The target is the nucleotide exchange factor GrpE from a Chloroflexota bacterium.

Target sequence: MPDQQNDLRATEESIQRDADTLKRLEEEKTDLDPRDARVDRISEQVEEVAKGLRDKAVAERELSHEI

Starting antibody Fv, with VH and VL each numbered sequentially: VH: QVQLPESGPRLVKPSETLSLTCSVSGESINYVHSAWTWIRQHPGKGLEWIGNILYNGRTNYSPSLKTRLTISIDTSKNQFYLRLNSATAADTAVYYCAREYILRLPGIPLYPDIDVWGQGTTVTVSS VL: DIVMTQSPLSLPVTPGEPASISCRSSQSLLNFLGLTFLDWYLQKPGQSPQLLIYLVSARFSGVPDRFSGSGSGTYFTLKISRVEAEDVGVYYCMQSLESPPTFGQGTKVEIK

Predicted structure:
């Protein structure tokens, strides 16, 4: 049980960091002209972080449900 | 394993209060990832989410019912309750209590998956 | 409220064959974190609903791998690769992006 609780806490902290990153990236993108070349780059970063966050959300549910 | 039997009167007269109890076994009602939920299914129709209550007493109600609806929790009895005032025939349905898993996301705790369901109880609102 | 529309509403199947059910939402189910909040439930005859799939494609514990979910935005699909007799019942999609969570009208799968 202690290892599962540590894993759950680590997963939640990682989710928090990813959410903060996504918020920052979306705010940066919103401030840009839609035709700015950086918009595509930021959108790619958002997709990568969001995919990782989904995997972590599934893991969190599995860890929490098994406890 | 978690079980969620519903109990309460099966016949309610129009204008009276529909009251149901859900008795939670196999898990403490005080779990931070759980919300305790009422869902109903009208005759020959689909499912309608009614509302939930979290371990800390916070509630979320369907807008269409919220003026008549109270969901409450008693942690010492490991139970939660549905009260729906001023019942009409439109409230005739099978009522389920259920457990929602609450995914912990920053600032937004309202992404439920309904992973445990009670067996359901039919409530008829009729003269 | 987000409206969920299922197709078909009735799906007669032969055991051993594949089946596919679609679900459309009146708006995107994608949140600002890139998560898509679409679930699938099965209500077998005489039983309560049970969770099958969450977050579009994650199988709930104990759900056979013949069930798969896919989709994005406003269009989603549940597939059963080889239908078994125990798979009959009414399948519902549900969105949980916005309160209140809302269900599709259901798809009745039955053996023909």
């Amino acid at each position: 049980m202690p290892d599962q609780q540590n894993d759950l806490r680590a997963t939640e902290e990682s989710i928090q960091r990813d959410a903060d990153t996504l918020k920052r990236l979306e705010e940066e993108k919103t401030d840009l002209d839609p035709r700015d070349a950086r918009v595509d780059r930021i959108s790619e970063q958002v997709e990568e972080v969001a995919k990782g966050l989904r995997d972590k959300a599934v893991a969190e549910r599995e860890l929490s449900h098994e406890i | 394993q978690v079980q969620l039997p519903e109990s309460g009167p099966r016949l309610v007269k129009p204008s009276e209060t529909l009251s149901l109890t859900c008795s939670v076994s196999g898990e403490s009602i005080n779990y931070v990832h759980s919300a305790w939920t009422w869902i109903r299914q009208h005759p020959g129709k689909g499912l309608e989410w009614i509302g939930n209550i979290l371990y800390n007493g916070r509630t979320n109600y369907s807008p269409s019912l919220k003026t008549r609806l109270t969901i409450s929790i008693d942690t010492s009895k490991n139970q939660f309750y549905l009260r729906l005032n001023s019942a009409t025939a439109a409230d005739t349905a099978v009522y389920y209590c259920a457990r929602e898993y609450i995914l912990r996301l920053p600032g937004i705790p309202l992404y439920p998956d309904i992973d445990v369901w009670g067996q359901g109880t039919t409530v008829t609102v009729s003269s | 409220d987000i409206v969920m529309t299922q197709s078909p509403l009735s799906l007669p199947v032969t055991p051993g064959e594949p089946a596919s059910i679609s679900c459309r939402s009146s708006q995107s189910l994608l949140n600002f974190l890139g998560l898509t909040f679409l679930d699938w439930y099965l209500q077998k005859p005489g039983q309560s609903p049970q969770l099958l799939i969450y977050l579009v494609s994650a199988r709930f514990s104990g759900v056979p791998d013949r069930f798969s979910g896919s989709g994005s935005g406003t269009y989603f699909t549940l597939k059963i690769s080889r239908v078994e007799a125990e798979d009959v019942g009414v399948y519902y999609c549900m969105q949980s992006l916005e309160s209140p969570p809302t269900f599709g009208q259901g798809t009745k799968v039955e053996i023909k």

Every structure and outcome here comes from a prediction model, and nothing about binding has been measured.

## Variant 1

What do VH Y31G, H33K and Y101R do together with VL A58S?

They are predicted to diminish binding relative to the starting design, our first baseline. There, VH Tyr31 hydrogen-bonds to the backbone of target Ser64, and VH Tyr101 lies against target Arg61 and Ser64. A new positive charge beside Arg61 may be repelled, but the variant's pose is uncertain.

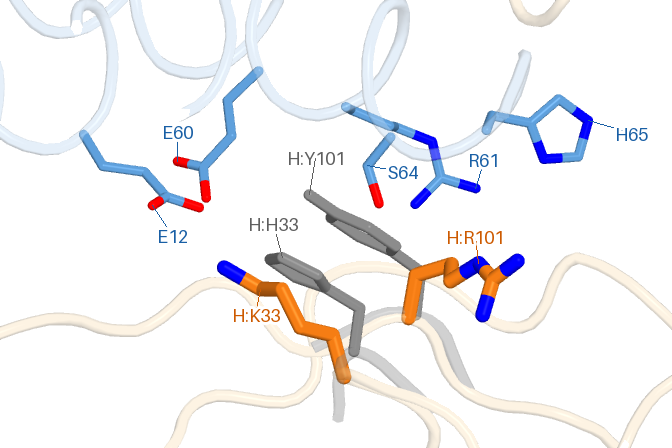
VH Y101R and H33K overlaid on the baseline pose, with old side chains gray, new ones orange and target Glu12, Glu60, Arg61 and Ser64 blue. These views use one predicted model apiece and draw its polar contacts as dashes; the discussion ignores those that don't recur across predictions.

## Variant 2

How do VH L103F, R104W and D113R fare with VL L35P?

The variant is inferior by the score, and the model cannot place it reliably. It gives up salt bridges from VH Arg104 to target Glu12 and VH Asp113 to target Arg61. Proline may also distort CDR-L1, where VL Leu35 meets target Leu53 and Arg54.

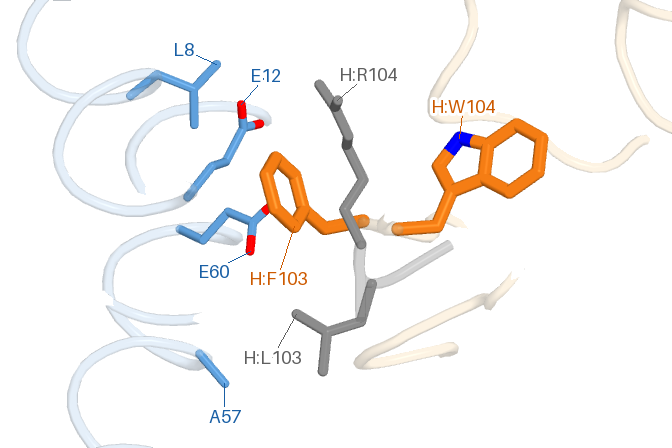
VH L103F and R104W on the baseline pose, near target Glu12, Ala57 and Glu60.

## Variant 3

What follows from VH L103P and D113G plus VL F32Y and F60N?

The modelled interaction gets weaker, with no clear pose. In the baseline, VH Leu103 rests against target Ala57 and Glu60, and VL Phe60 against target His65. Proline and asparagine probably cover these helical surfaces less well.

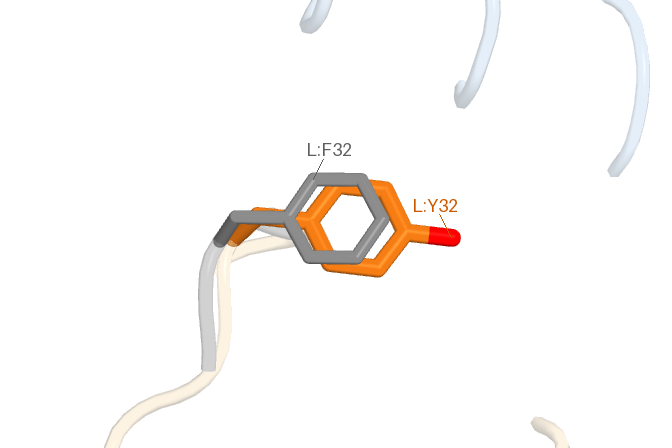
VL F32Y on the baseline pose, with no target residue close enough to draw.

## Variant 4

What if VH P106W accompanies VL G34I, Y54E and S57T?

Binding is less likely, by the model, and the new contacts are unresolved. Originally VH Pro106 touches target Gln16, VL framework residue Tyr54 leans on target Arg61, and VL Ser57 hydrogen-bonds to target Arg54. Disturbing any of these could be responsible.

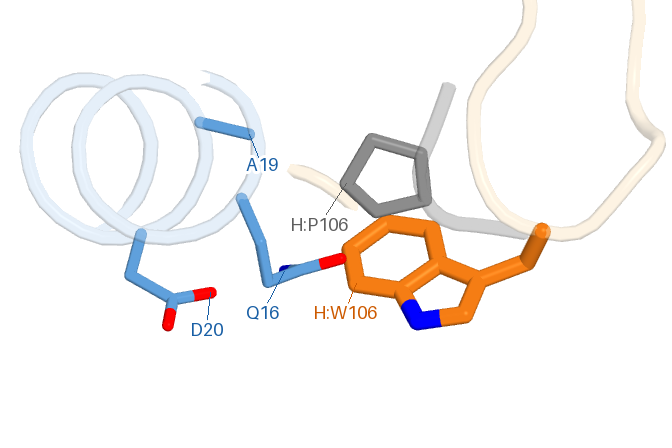
VH P106W beside target Gln16, Ala19 and Asp20.

## Variant 5

How does the pair VH Y101S and VL L35M compare?

It is inferior by the score and has no dependable pose. Serine probably cannot replace the tyrosine ring against target Arg61, while flexible methionine may fit target Leu53 less snugly than leucine does.

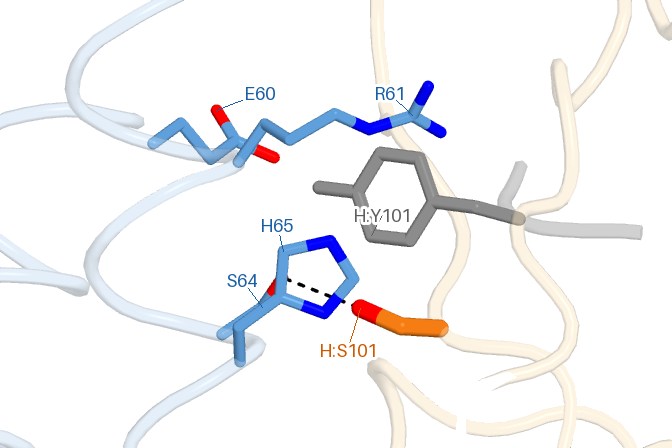
VH Y101S with target Glu60, Arg61, Ser64 and His65.

## Variant 6

What happens with VH Y101K, L103F and D113R, all in CDR-H3?

They are predicted to diminish binding. VH Tyr101 and Asp113, both partners of target Arg61, become positively charged. Repulsion is plausible, though the placement is too uncertain to confirm it.

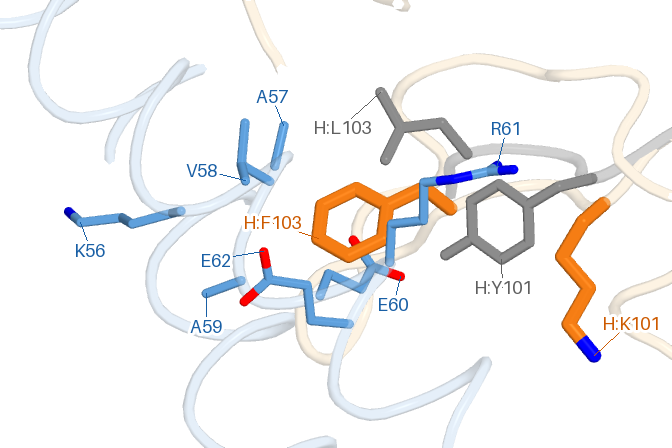
VH Y101K and L103F on the baseline pose, by target Ala57, Glu60 and Arg61.

## Variant 7

What comes of VH A35G and P106S with VL G34F and A58Q?

The modelled interaction gets much stronger, and this becomes the baseline. VL Gly34 has no lasting contact, whereas its replacement, Phe34, reaches target Glu26, Val46 and Ala50, plausibly burying exposed nonpolar surface.

VH Ser106 trades proline's packing against target Gln16 for a backbone hydrogen bond, and VL Gln58 settles against target Val58, which alanine only grazes. VH Gly35 stays off the target. The new ring is an appealing explanation, but no substitution is tested alone.

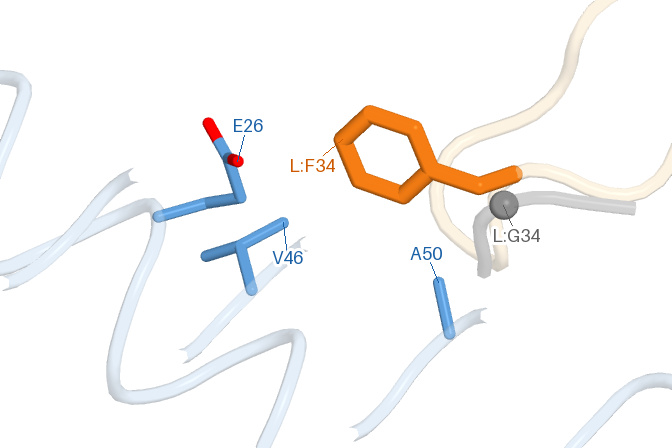
VL G34F with target Glu26, Val46 and Ala50.

## Variant 8

What is the effect of VH Y31N and E100A?

Predicted binding is about unchanged, so the baseline stays. VH Asn31 loses tyrosine's hydrogen bond and packing with target Ser64, while neither residue at VH 100 holds a steady contact. The tyrosine seems dispensable in this setting.

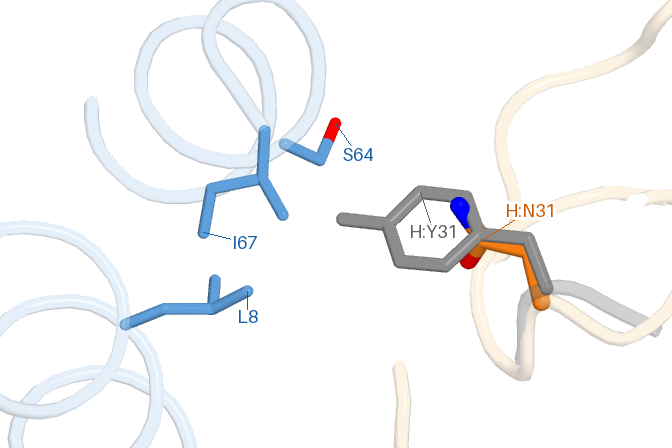
VH Y31N near target Leu8, Ser64 and Ile67.

## Variant 9

How do VH Y101F and L105N combine with VL F32R and F34G?

The variant is far less likely to bind, by the model, and its pose is unsettled. It removes the VL Phe34 ring and the VH Tyr101 hydroxyl, a likely hydrogen-bond donor to target Glu60. Polar asparagine also replaces VH Leu105, which lies against target Ile15 and Gln16.

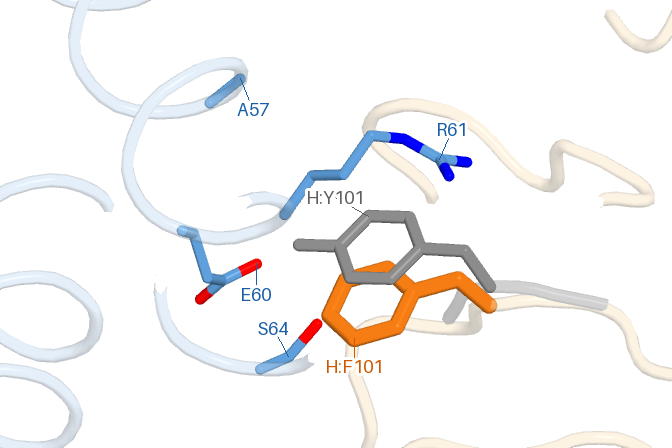
VH Y101F on the baseline pose, among target Ala57, Glu60 and Arg61.

## Variant 10

What about VH Y31H, Y101F and L103V?

This set is far inferior by the score, with no trustworthy pose. VL Phe34 remains, so it cannot secure the interface alone. The missing VH Tyr101 hydroxyl is again a suspect, as is the shorter reach of VH Val103 toward target Ala57.

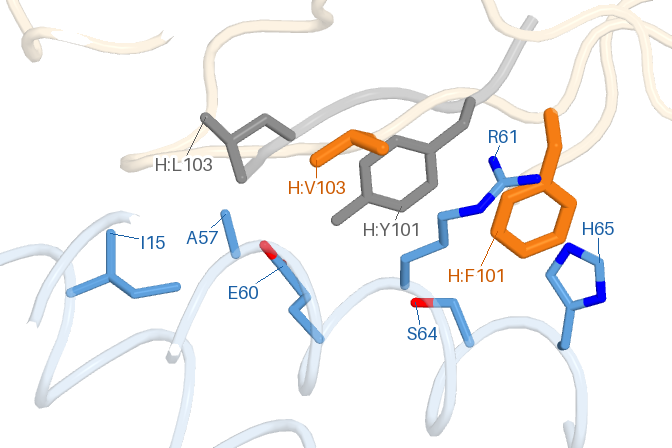
VH Y101F and L103V with target Ile15, Ala57, Glu60 and Arg61.

## Variant 11

What if VH P112T joins VH Y31N and E100A?

Together they are predicted to boost binding, and all carry forward. VH Asn31 and Ala100 only brush the target, but VH His33 gains hydrogen bonds to target Glu60 and His65, and VH Ser34 also bonds to His65.

Comparison with variant 8 credits P112T in this background. Neither residue at VH 112 keeps a target contact, so removing proline may act indirectly, letting the loops resettle.

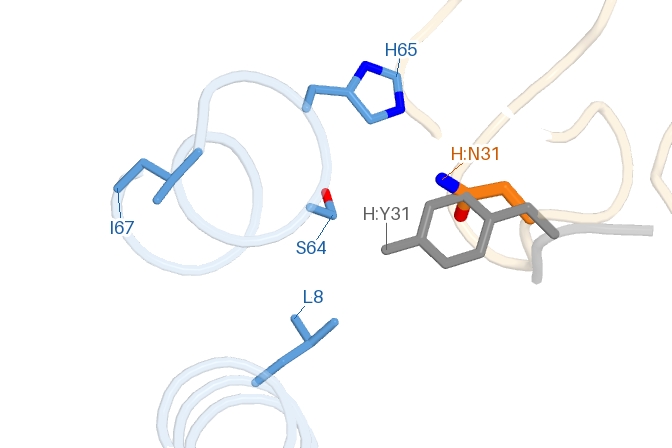
VH Y31N beside target Leu8, Ser64 and His65.

## Variant 12

How does VH D113G fare with VL L33Y?

The pair is superior by the score and gives the next baseline. VL Leu33 contacts target Ala19 and Leu53, whereas the larger Tyr33 covers Ala19 and Leu22. VH Gly113 forfeits the salt bridge to target Arg61, yet VH Asn31 and Tyr101 gain hydrogen bonds to the target backbone at Ser64 and Ala57, respectively. Aromatic packing, a freer loop or both may outweigh the lost charge pair.

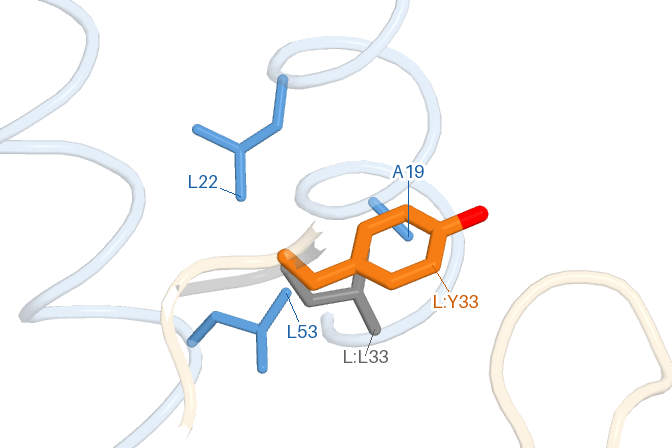
VL L33Y with target Ala19, Leu22 and Leu53.

## Variant 13

What results from VH S34R with VL Y33S and L55F?

The modelled interaction gets much weaker. Small, polar VL Ser33 scarcely reaches target Ala19 and Leu22, probably leaving that nonpolar patch exposed. VL Phe55 meets target Ala57 but loses leucine's backbone hydrogen bond and packing with target Arg54. VH Arg34 bonds to target Ser64 instead of His65, and neighbouring His65 contacts also lapse.

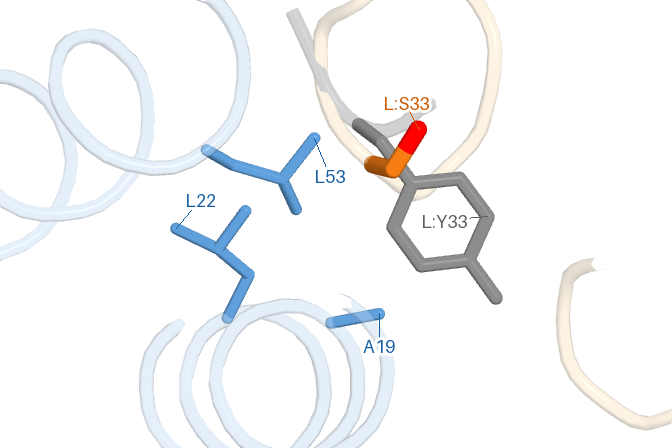
VL Y33S near target Ala19, Leu22 and Leu53.

## Variant 14

What do VL F32Y and Y33L do in CDR-L1?

They make binding less likely, by the model. VL Tyr32 loses phenylalanine's contact with target Lys23, and VL Leu33 shifts from target Leu22 back to Leu53. This fits a preference for tyrosine at VL 33, although either substitution could carry the cost.

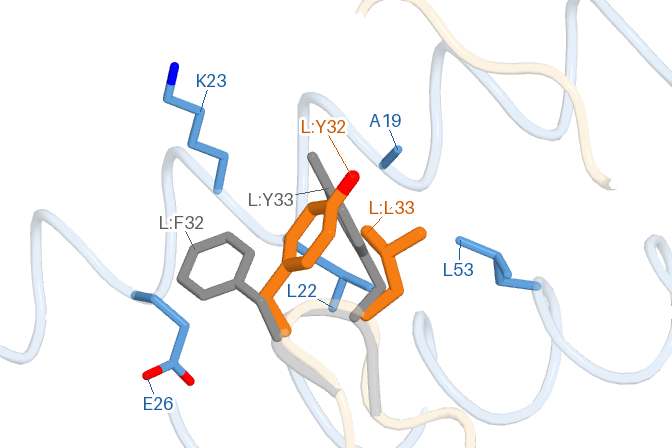
VL Y33L and F32Y with target Ala19, Leu22, Lys23 and Leu53.

## Variant 15

How does VH L103K perform alongside VL Y33F, F34V and F60Y?

The set is predicted to diminish binding sharply, and no reliable pose emerges. Lysine brings a charge to where VH Leu103 meets nonpolar target Ile15 and Ala57. Valine is probably too small to span target Leu22, Glu26, Val46 and Ala50 as VL Phe34 does.

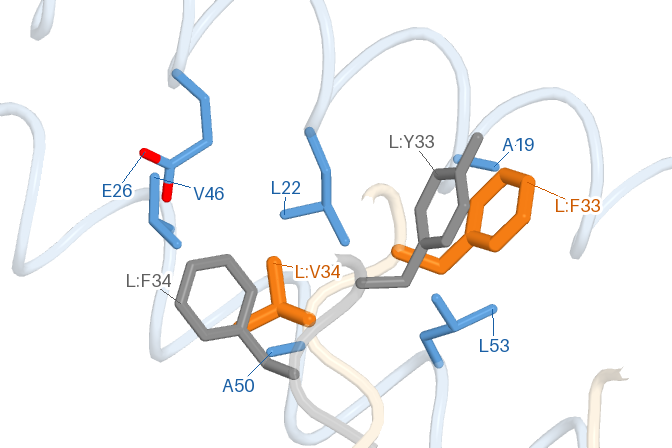
VL F34V and Y33F with target Ala19, Leu22, Glu26, Val46 and Ala50.

## Variant 16

What if VH L103V comes with VL F32E and S61E?

The variant is far inferior by the score, and its geometry is uncertain. VL Ser61 hydrogen-bonds to target Glu66, which a glutamate would likely repel. The substitutions also shorten VH Leu103 and remove the VL Phe32 ring from target Lys23, possibly loosening the packing.

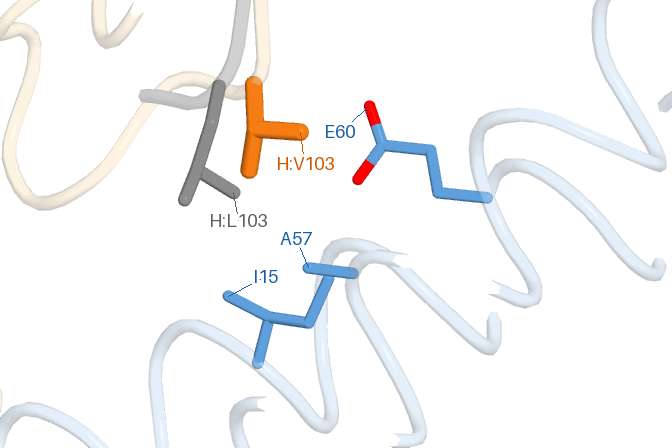
VH L103V beside target Ile15, Ala57 and Glu60.

## Variant 17

Where do VH Y101F and Y111P lead with VL F34G and Q58K?

Binding becomes far less likely, by the model, which settles on no pose. As in variant 9, the VH Tyr101 hydroxyl and VL Phe34 ring disappear together. Proline may also reshape CDR-H3, and lysine may suit target Val58 less well than glutamine.

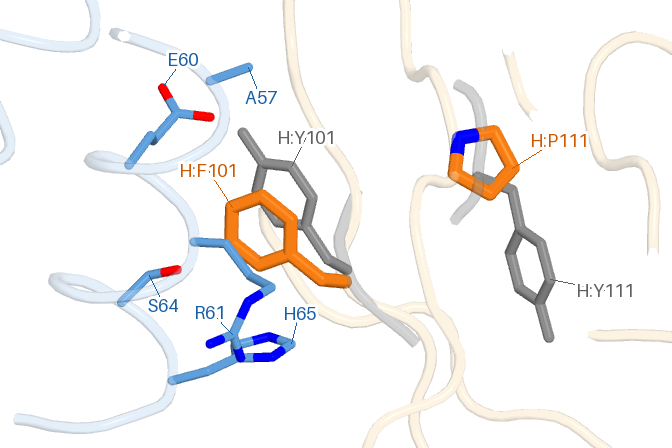
VH Y101F and Y111P on the baseline pose, near target Ala57, Glu60 and Arg61.

## What the predictions favor

Variant 12 is the best overall, far superior to the start by the score, with a confidently predicted interface. It carries VH Y31N, A35G, E100A, P106S, P112T and D113G, and VL L33Y, G34F and A58Q.

Final sequence: VH: QVQLPESGPRLVKPSETLSLTCSVSGESINNVHSGWTWIRQHPGKGLEWIGNILYNGRTNYSPSLKTRLTISIDTSKNQFYLRLNSATAADTAVYYCARAYILRLSGIPLYTGIDVWGQGTTVTVSS VL: DIVMTQSPLSLPVTPGEPASISCRSSQSLLNFYFLTFLDWYLQKPGQSPQLLIYLVSQRFSGVPDRFSGSGSGTYFTLKISRVEAEDVGVYYCMQSLESPPTFGQGTKVEIK

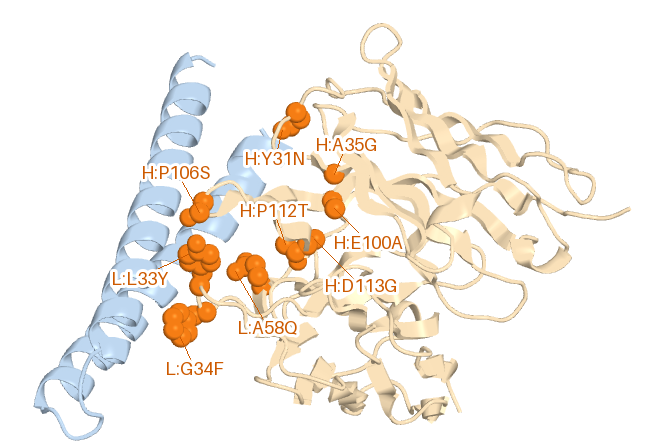
The final complex, with the target pale blue, the binder pale orange and side chains that differ from the start as orange spheres.

Because substitutions come in groups, preferences at single positions are mostly inferences. In VL, the predictions favor aromatic side chains in CDR-L1: Phe32 against target Lys23, and Tyr33 and Phe34 over the patch of target Ala19, Leu22, Val46 and Ala50. VL Leu35, Leu55 and Ser57 hold target Arg54.

In VH, they favor Tyr101, with its hydroxyl, by target Glu60, nonpolar Leu103 against target Ile15 and Ala57, and small, polar Ser106 at target Gln16. VH His33, Ser34 and Arg99 hydrogen-bond to target His65, and acidic VH Asp115 pairs with target Arg61. Threonine is preferred to proline at VH 112.

The predictions argue against shrinking the CDR-L1 rings, shortening or charging VH Leu103, and placing positive charge near target Arg61 or negative charge near target Glu66.